# A nanobody on the helical face of a DUF721 protein

The surface this nanobody covers is mostly helical and hydrophobic, with charged residues at one edge. It belongs to a DUF721 domain-containing protein from Candidatus Terrybacteria. Nothing here has been tested at the bench: all structures and effects on binding are computed.

Target, possibly one domain of the full protein: MGFLHLKQIIERERDAHPALREVGKIDGLRQAWETRGIALIPAPLQAHARSTVRLEAFRRECVVLRTEDASTAALLMMVRRDLLEVFRGHCPELSVRDVVIRHS

Starting nanobody: QVQLVESGGGLVQAGGSLRLSCAASGSTSGIILWGWYRQAPGKQRELVAAINSDGQTEYADSVKGRFTLSRDNAKNTVYLQMNSLKPEDTAVYYCNVLIGGFYWGQGTQVTVSS

Predicted starting complex, target first:
């Protein structure tokens, strides 16, 4: 009884707090990048890509990836369509529309 | 499986030109990305040029305007035309393709003397 009631309270509080909902979305998308998106980068370059690429945001149904490395940004842009399919497959409930690569 | 055969490397004077070739054989339908990478001694492998299935190309800033990537789909081959070569272009050049996973060639040495 107490555990079921607490679970319902936690879920209601999570749904009522937009920042917590956004964190949950970003965590799912970050997992998609770290487990499947990274495989679109050649293996010798993956360690560098892991250290320089951040999932910055999910806004207006677009996943925003940021990297300061120009080479990594170019590779991500070349496989942007395949990245989109990774995010859509991993997080279908988010209805991801596009992937945006920011170099800076 | 996909096999890659690189050719066209060699020794050239600064200001000269070379043309690298990378021919793919085997199960080549569905290649998503063709790329040329290079690695100088003691350095990390870096992207030089790439072309995707849509025909979009990208170049490293250091080679823009000097190198040109082209693709011959009938021969399953990409070419890297390297003009105005500089000593800093000296490296082993690797071709790769993305098709379900990455496949690499063995590399071809390019040496540019000043």
């Amino acid at each position: 009884m107490g555990f079921l009631h607490l679970k319902q309270i936690i879920e209601r509080e999570r749904d009522a707090h937009p920042a917590l909902r956004e964190v949950g979305k970003i965590d799912g998308l970050r997992q998609a990048w770290e487990t499947r998106g990274i495989a679109l980068i050649p293996a010798p370059l993956q360690a560098h890509a892991r250290s320089t690429v951040r999932l910055e945001a999910f806004r207006r149904e677009c996943v925003v990836l940021r990297t300061e490395d120009a080479s990594t940004a170019a590779l991500l842009m070349m496989v942007r369509r395949d990245l989109l399919e990774v995010f859509r497959g991993h997080c279908p409930e988010l209805s991801v529309r596009d992937v945006v690569i920011r170099h800076s | 499986q996909v096999q890659l055969v690189e050719s066209g490397g060699g020794l050239v004077q600064a200001g000269g030109s070379l043309r690298l070739s990378c021919a793919a054989s085997g199960s080549t339908s569905g290649i998503i990305l063709w790329g040329w990478y290079r690695q100088a001694p003691g350095k990390q492998r870096e992207l030089v040029a790439a072309i995707n299935s849509d025909g979009q190309t990208e170049y490293a800033d250091s080679v823009k305007g000097r190198f040109t990537l082209s693709r011959d789909n009938a021969k399953n081959t990409v070419y890297l035309q390297m003009n105005s070569l500089k000593p800093e272009d000296t490296a082993v050049y690797y071709c790769n393709v993305l098709i379900g996973g990455f496949y690499w060639g063995q590399g071809t040495q390019v040496t540019v003397s000043s």

Numbering runs sequentially along each chain, not by an antibody scheme. One target helix presents A74, L75 and M78, followed by R81 and D82. The nanobody's CDR2 sits over M78, its I32 lies against D82, and its framework residues Y37 and L47 cover L75. Nearby, the target's L40 to L45 stretch meets the nanobody's Y37, F102 and W104.

Each mutant is built on the current lead, the best design so far, and compared with it. All substitutions are in the nanobody.

## The helix around target M78 and its neighbours

In the L33Q/D54E mutant, predicted recognition of the target improves over the starting design. In CDR1, L33 rested against target M78, whereas glutamine only grazes M78 and V79. In CDR2, E54 keeps the aspartate's salt bridge to target R81 and also lies against that arginine, plausibly thanks to its extra methylene. The gain cannot be divided between the two substitutions, and both enter the current lead.

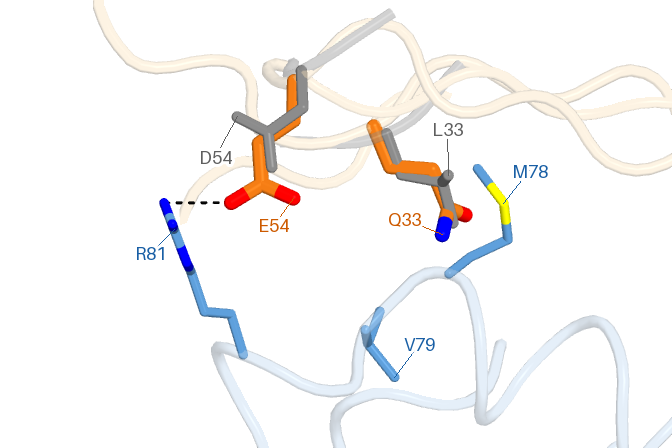
L33Q/D54E beside target M78, V79 and R81, with old side chains in gray, new ones in orange and target residues in blue. In every panel, a dashed line is a polar contact in that particular model; the discussion ignores those that don't recur across predictions.

According to the prediction, N52T/L98M binds much worse than the current lead, and no reliable complex emerges. N52 in CDR2 had hydrogen-bonded to the backbone of target M78 while lying against that residue. Threonine is also polar, but may be too short to do the same. L98 in CDR3 had only brushed target L40 and V79.

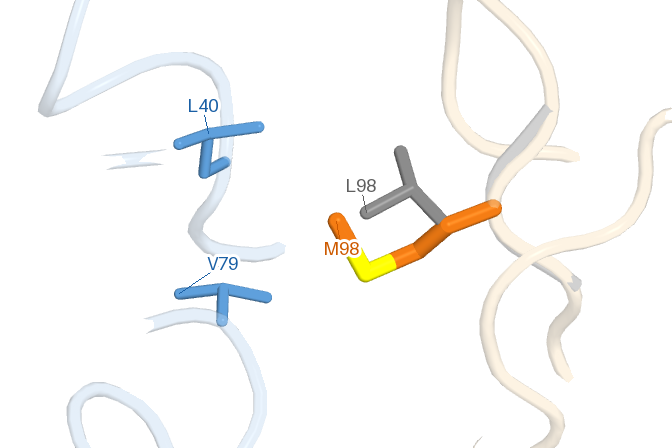
L98M near target L40 and V79, overlaid on the earlier design's pose.

The modelled grip of N52V/E58M loosens sharply, leaving its placement uncertain. Valine has no side-chain group that could hydrogen-bond to target M78. Methionine replaces a CDR2 glutamate that lay across target A74 and M78, so either change could contribute.

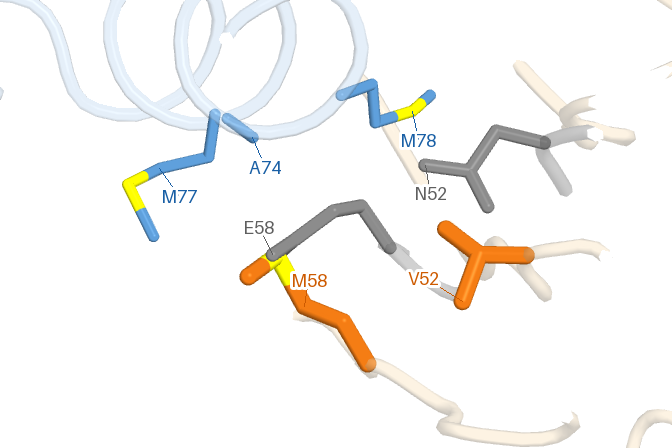
N52V/E58M with target A74, M77 and M78.

N52G appears, in the model, to impair binding severely, with no dependable docking. This mutant isolates position 52. Glycine removes both the amide that bonded to target M78 and the atoms that rested on it, and may also make CDR2 more flexible. Since it adds no bulk, crowding is an unlikely explanation.

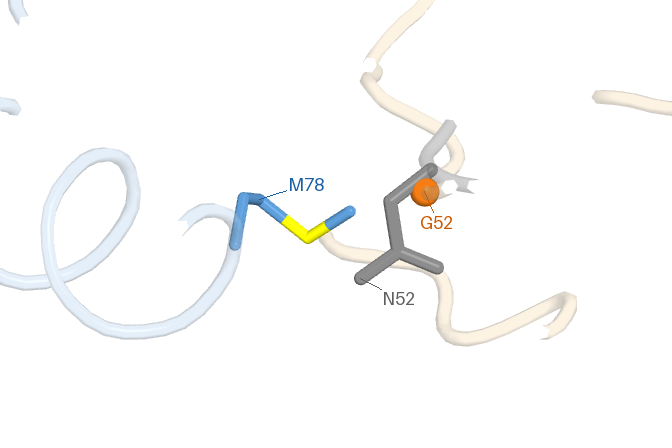
N52G beside target M78.

## CDR3 and CDR2 across the hydrophobic face

Per the model, N96I/L98V probably causes a large loss of recognition, and the complex is no longer well defined. These CDR3 positions made only glancing contact, N96 with target P42 and L98 with target L40 and V79, which does not explain so large a drop. Two β-branched side chains might alter the shape of the loop.

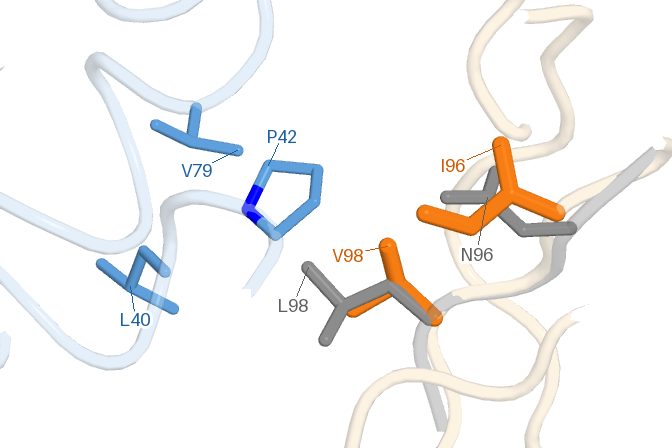
N96I/L98V near target L40, P42 and V79, overlaid on the earlier design's pose.

The predicted effect of Q33K/I51F on binding is strongly detrimental, and the nanobody cannot be placed with confidence. Q33 had skimmed target M78 and V79, and I51 in CDR2 had skimmed M78. Lysine brings a charge toward a nonpolar surface and phenylalanine adds bulk, but this pair alone cannot show which matters.

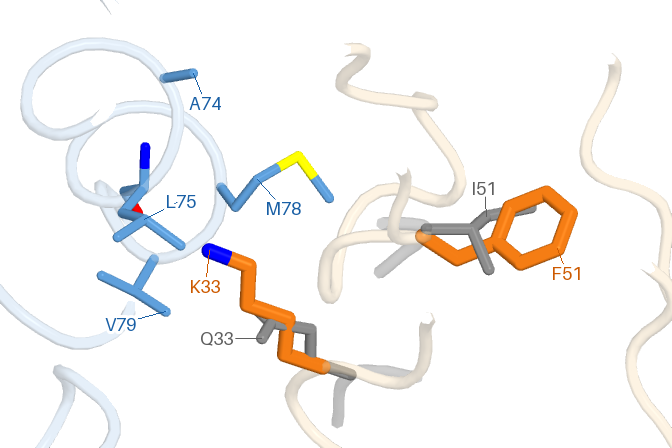
Q33K/I51F near target A74, L75, M78 and V79, overlaid on the earlier design's pose.

In the N96T/L98E mutant, computed recognition is far poorer than in the current lead, with no trustworthy binding mode. Threonine shortens the reach toward target P42, and glutamate puts a carboxylate where leucine approached target L40 and V79. Burying that charge could be costly, although the uncharged N96I/L98V also fared badly, so charge need not be the cause.

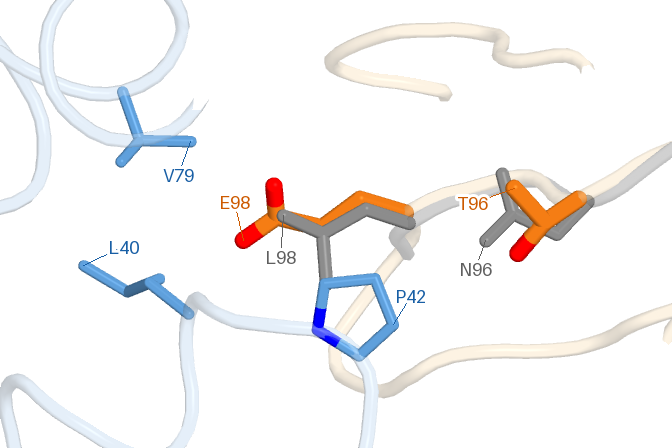
N96T/L98E near target L40, P42 and V79, overlaid on the earlier design's pose.

According to the prediction, I51S/L98Y binds far more weakly than the current lead and finds no convincing position on the target. Serine takes hydrophobic bulk out of CDR2, while tyrosine needs more room than leucine near target L40 and V79. Both original residues touched the target only lightly, so lost contacts offer little explanation.

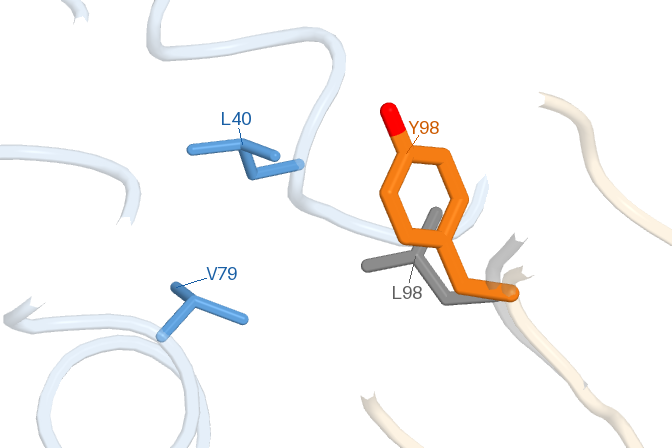
L98Y near target L40 and V79, overlaid on the earlier design's pose.

The predicted grip of F102H neither tightens nor loosens appreciably. Like the phenylalanine, this CDR3 histidine lies against target L40, I41 and P42, and it adds a hydrogen bond to the L40 backbone. A flat ring seems to suit this surface, with the new bond perhaps offsetting the cost of burying a more polar group. The current lead keeps F102.

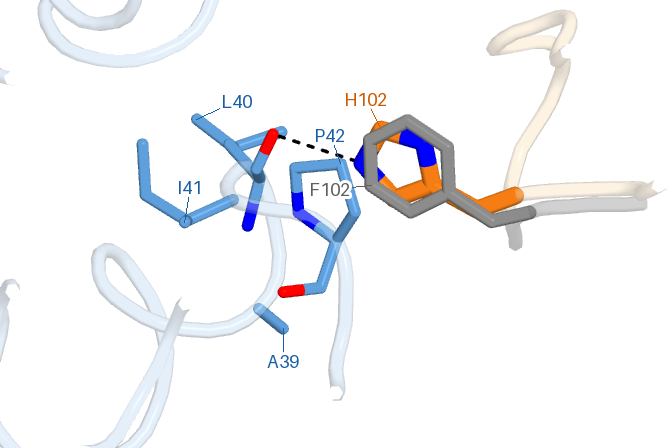
F102H against target A39, L40, I41 and P42.

N52V/F102I appears to weaken modelled binding drastically, and its docking is unreliable. Valine again gives up the hydrogen bond to target M78, while isoleucine replaces the ring over target L40, I41 and P42. Because changing N52 alone can be this damaging, the result says little about isoleucine at 102.

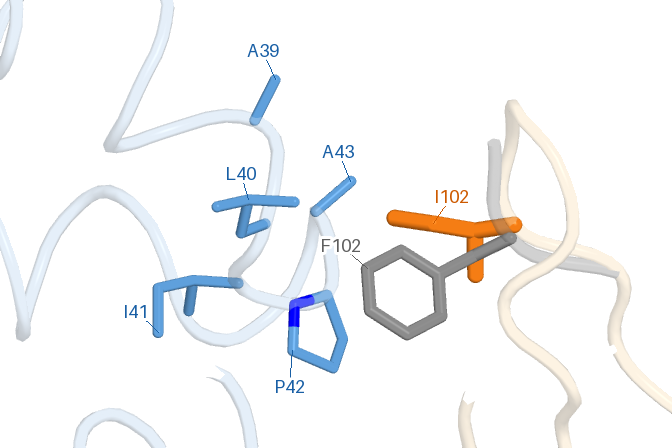
F102I by the target stretch from A39 to A43, overlaid on the earlier design's pose.

## CDR2 along the helix from target S71 to R81

Per the model, I51L/N52F probably impairs recognition greatly, and no credible complex forms. Leucine is a conservative change at a position that just reaches target M78. Phenylalanine offers that methionine a large hydrophobic partner but cannot reproduce the asparagine's backbone hydrogen bond, which makes it the likelier cause.

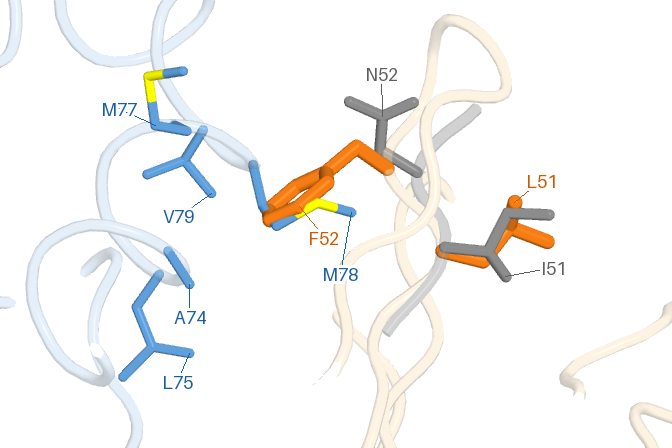
I51L/N52F near target A74, L75, M77, M78 and V79, overlaid on the earlier design's pose.

The computed effect of N52D is highly detrimental, with the binding mode left unresolved. Aspartate has nearly the shape of asparagine, but it is charged and lacks the amide NH₂. If N52 donates its hydrogen bond to the carbonyl of target M78, as seems likely, aspartate would set two acceptors face to face.

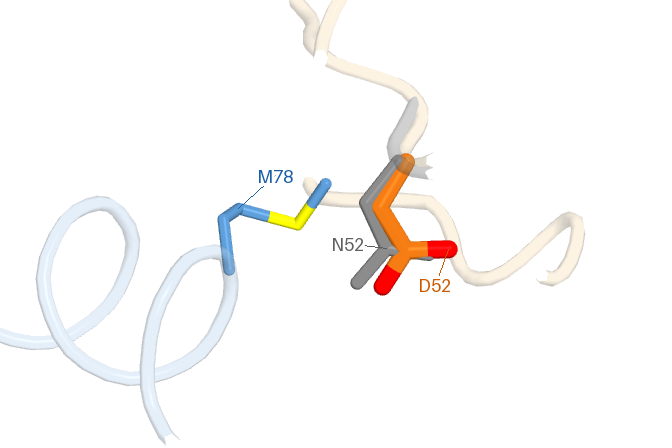
N52D beside target M78, overlaid on the earlier design's pose.

In the E58Y mutant, predicted recognition is better than in the current lead. Glutamate lay on target A74 and M78, while tyrosine lies on S71 and A74, toward the start of the helix. These small residues leave a shallow surface that a ring may cover better than a carboxylate does. The gain comes even though the nanobody's Y37 loses its contact with target L75, and E58Y joins the current lead.

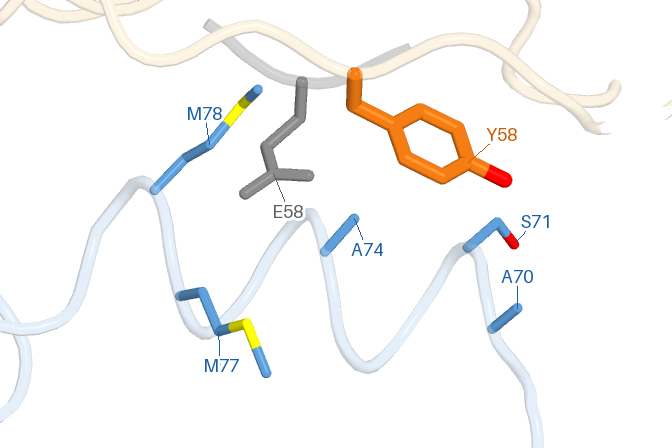
E58Y with target A70, S71, A74, M77 and M78.

According to the prediction, I51L/E54D binds about as well as the current lead. Leucine grazes target M78 just as isoleucine did. Aspartate no longer lies against target R81 but preserves the salt bridge, suggesting that the charge pair may matter more than side-chain length. Neither substitution is carried forward.

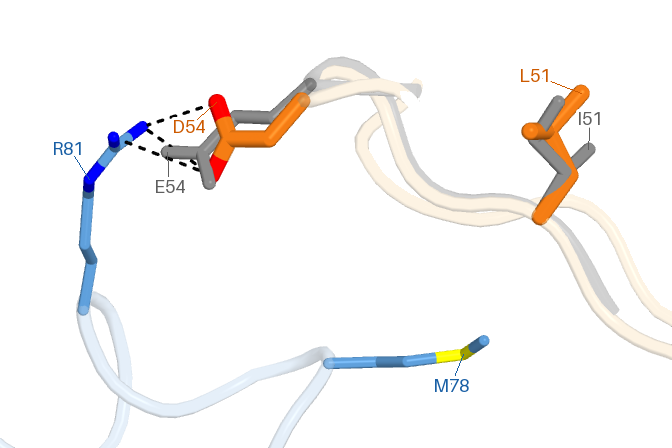
I51L/E54D with target M78 and R81.

The modelled grip of N52D/L98P slackens greatly, and its position on the target becomes doubtful. Aspartate again replaces the amide bonded to target M78. Proline, in place of the leucine near target L40 and V79, could distort CDR3, but N52D may be enough to account for the loss.

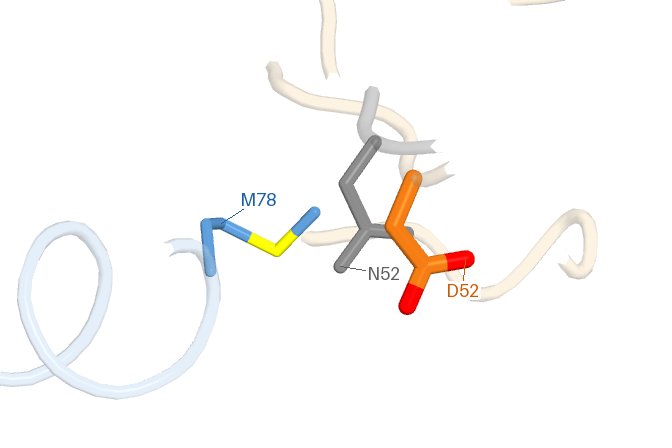
N52D beside target M78.

I51F/Y58H appears to improve predicted binding and becomes the current lead. Phenylalanine still only skims target M78, and histidine keeps a ring on target A74 while giving up the tyrosine's contact with S71. These contacts do not explain the gain, and neither substitution can claim it alone. With F51 accommodated here, suspicion for the earlier Q33K/I51F loss shifts toward the lysine, although the backgrounds differ.

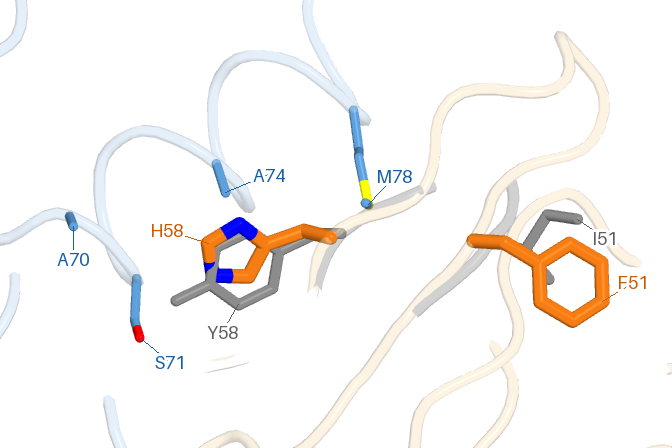
I51F/Y58H with target A70, S71, A74 and M78.

## Target M78 and the patch around P42

Per the model, N52D on this new background probably impairs recognition severely. This time the complex can be examined: aspartate loses the hydrogen bond and only brushes target M78.

The rest of the interface shifts too. The nanobody's A50 leaves M78, its L47 trades target S71 for M78, and its R45 leaves target P44. New contacts from its Y37 to target L75 and its Q44 to target L45 do not compensate. N52 therefore seems to help set the position of the whole nanobody.

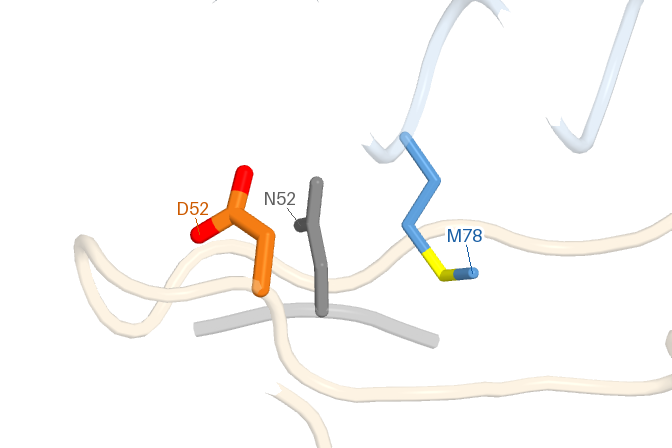
N52D next to target M78.

The predicted effect of F51K/F102W on binding is detrimental, though less than that of N52D. Lysine grazes target M78 as phenylalanine did. Tryptophan keeps the contacts with target L40, I41 and P42 and adds a hydrogen bond to the backbone of target A39. However, the nanobody's L47 parts from target S71 and its A50 from target M78. Either the new charge or the larger ring could be disturbing the fit, and neither is kept.

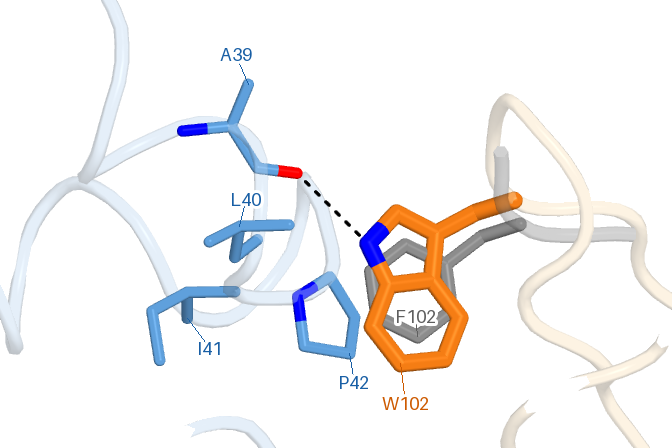
F102W against target A39, L40, I41 and P42.

## What this target wants from a binder

The best design overall carries L33Q/I51F/D54E/E58H relative to the start. It is predicted to bind far better than the starting nanobody, with a confidently modelled interface.

Its sequence: QVQLVESGGGLVQAGGSLRLSCAASGSTSGIIQWGWYRQAPGKQRELVAAFNSEGQTHYADSVKGRFTLSRDNAKNTVYLQMNSLKPEDTAVYYCNVLIGGFYWGQGTQVTVSS

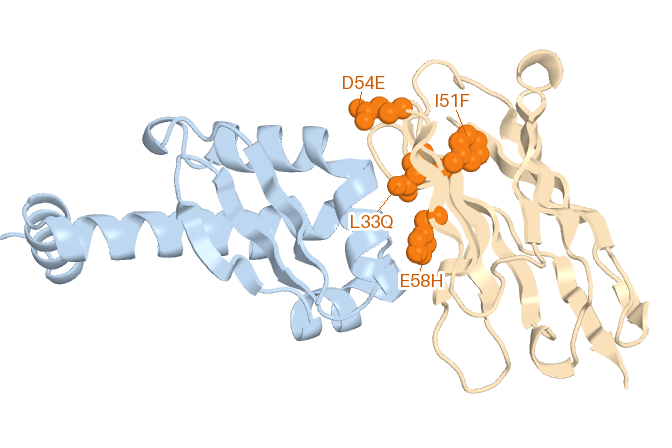
The whole final complex, with the target in pale blue, the nanobody in pale orange and side chains that differ from the start as orange spheres.

Above all, the predictions favor asparagine at nanobody position 52, hydrogen-bonded to the backbone of target M78, with A50 resting on the same methionine. Every mutant that replaces N52 does much worse, including those with glycine or aspartate as the only change.

On either side of that anchor, they favor an acid at nanobody position 54 to pair with target R81 and a ring at 58 over target A74. Tyrosine helps there by itself, and histidine does well in combination with F51. At nanobody position 102, phenylalanine and histidine serve about equally against target L40, I41 and P42, and an added hydrogen bond brings no evident gain.

The nanobody framework completes the interface, with Y37 on target P42 and L45, W104 on P42 and P44, R45 on P44, and L47 on S71 and L75. These positions are untested by substitution.

The predictions also argue for caution with lysine at nanobody positions 33 and 51, tryptophan at 102, and any change to N96 or L98. Each appears only in double mutants, so individual blame is uncertain, but all of those mutants are predicted to bind worse. Light contact with this target is no assurance that a position is free to change.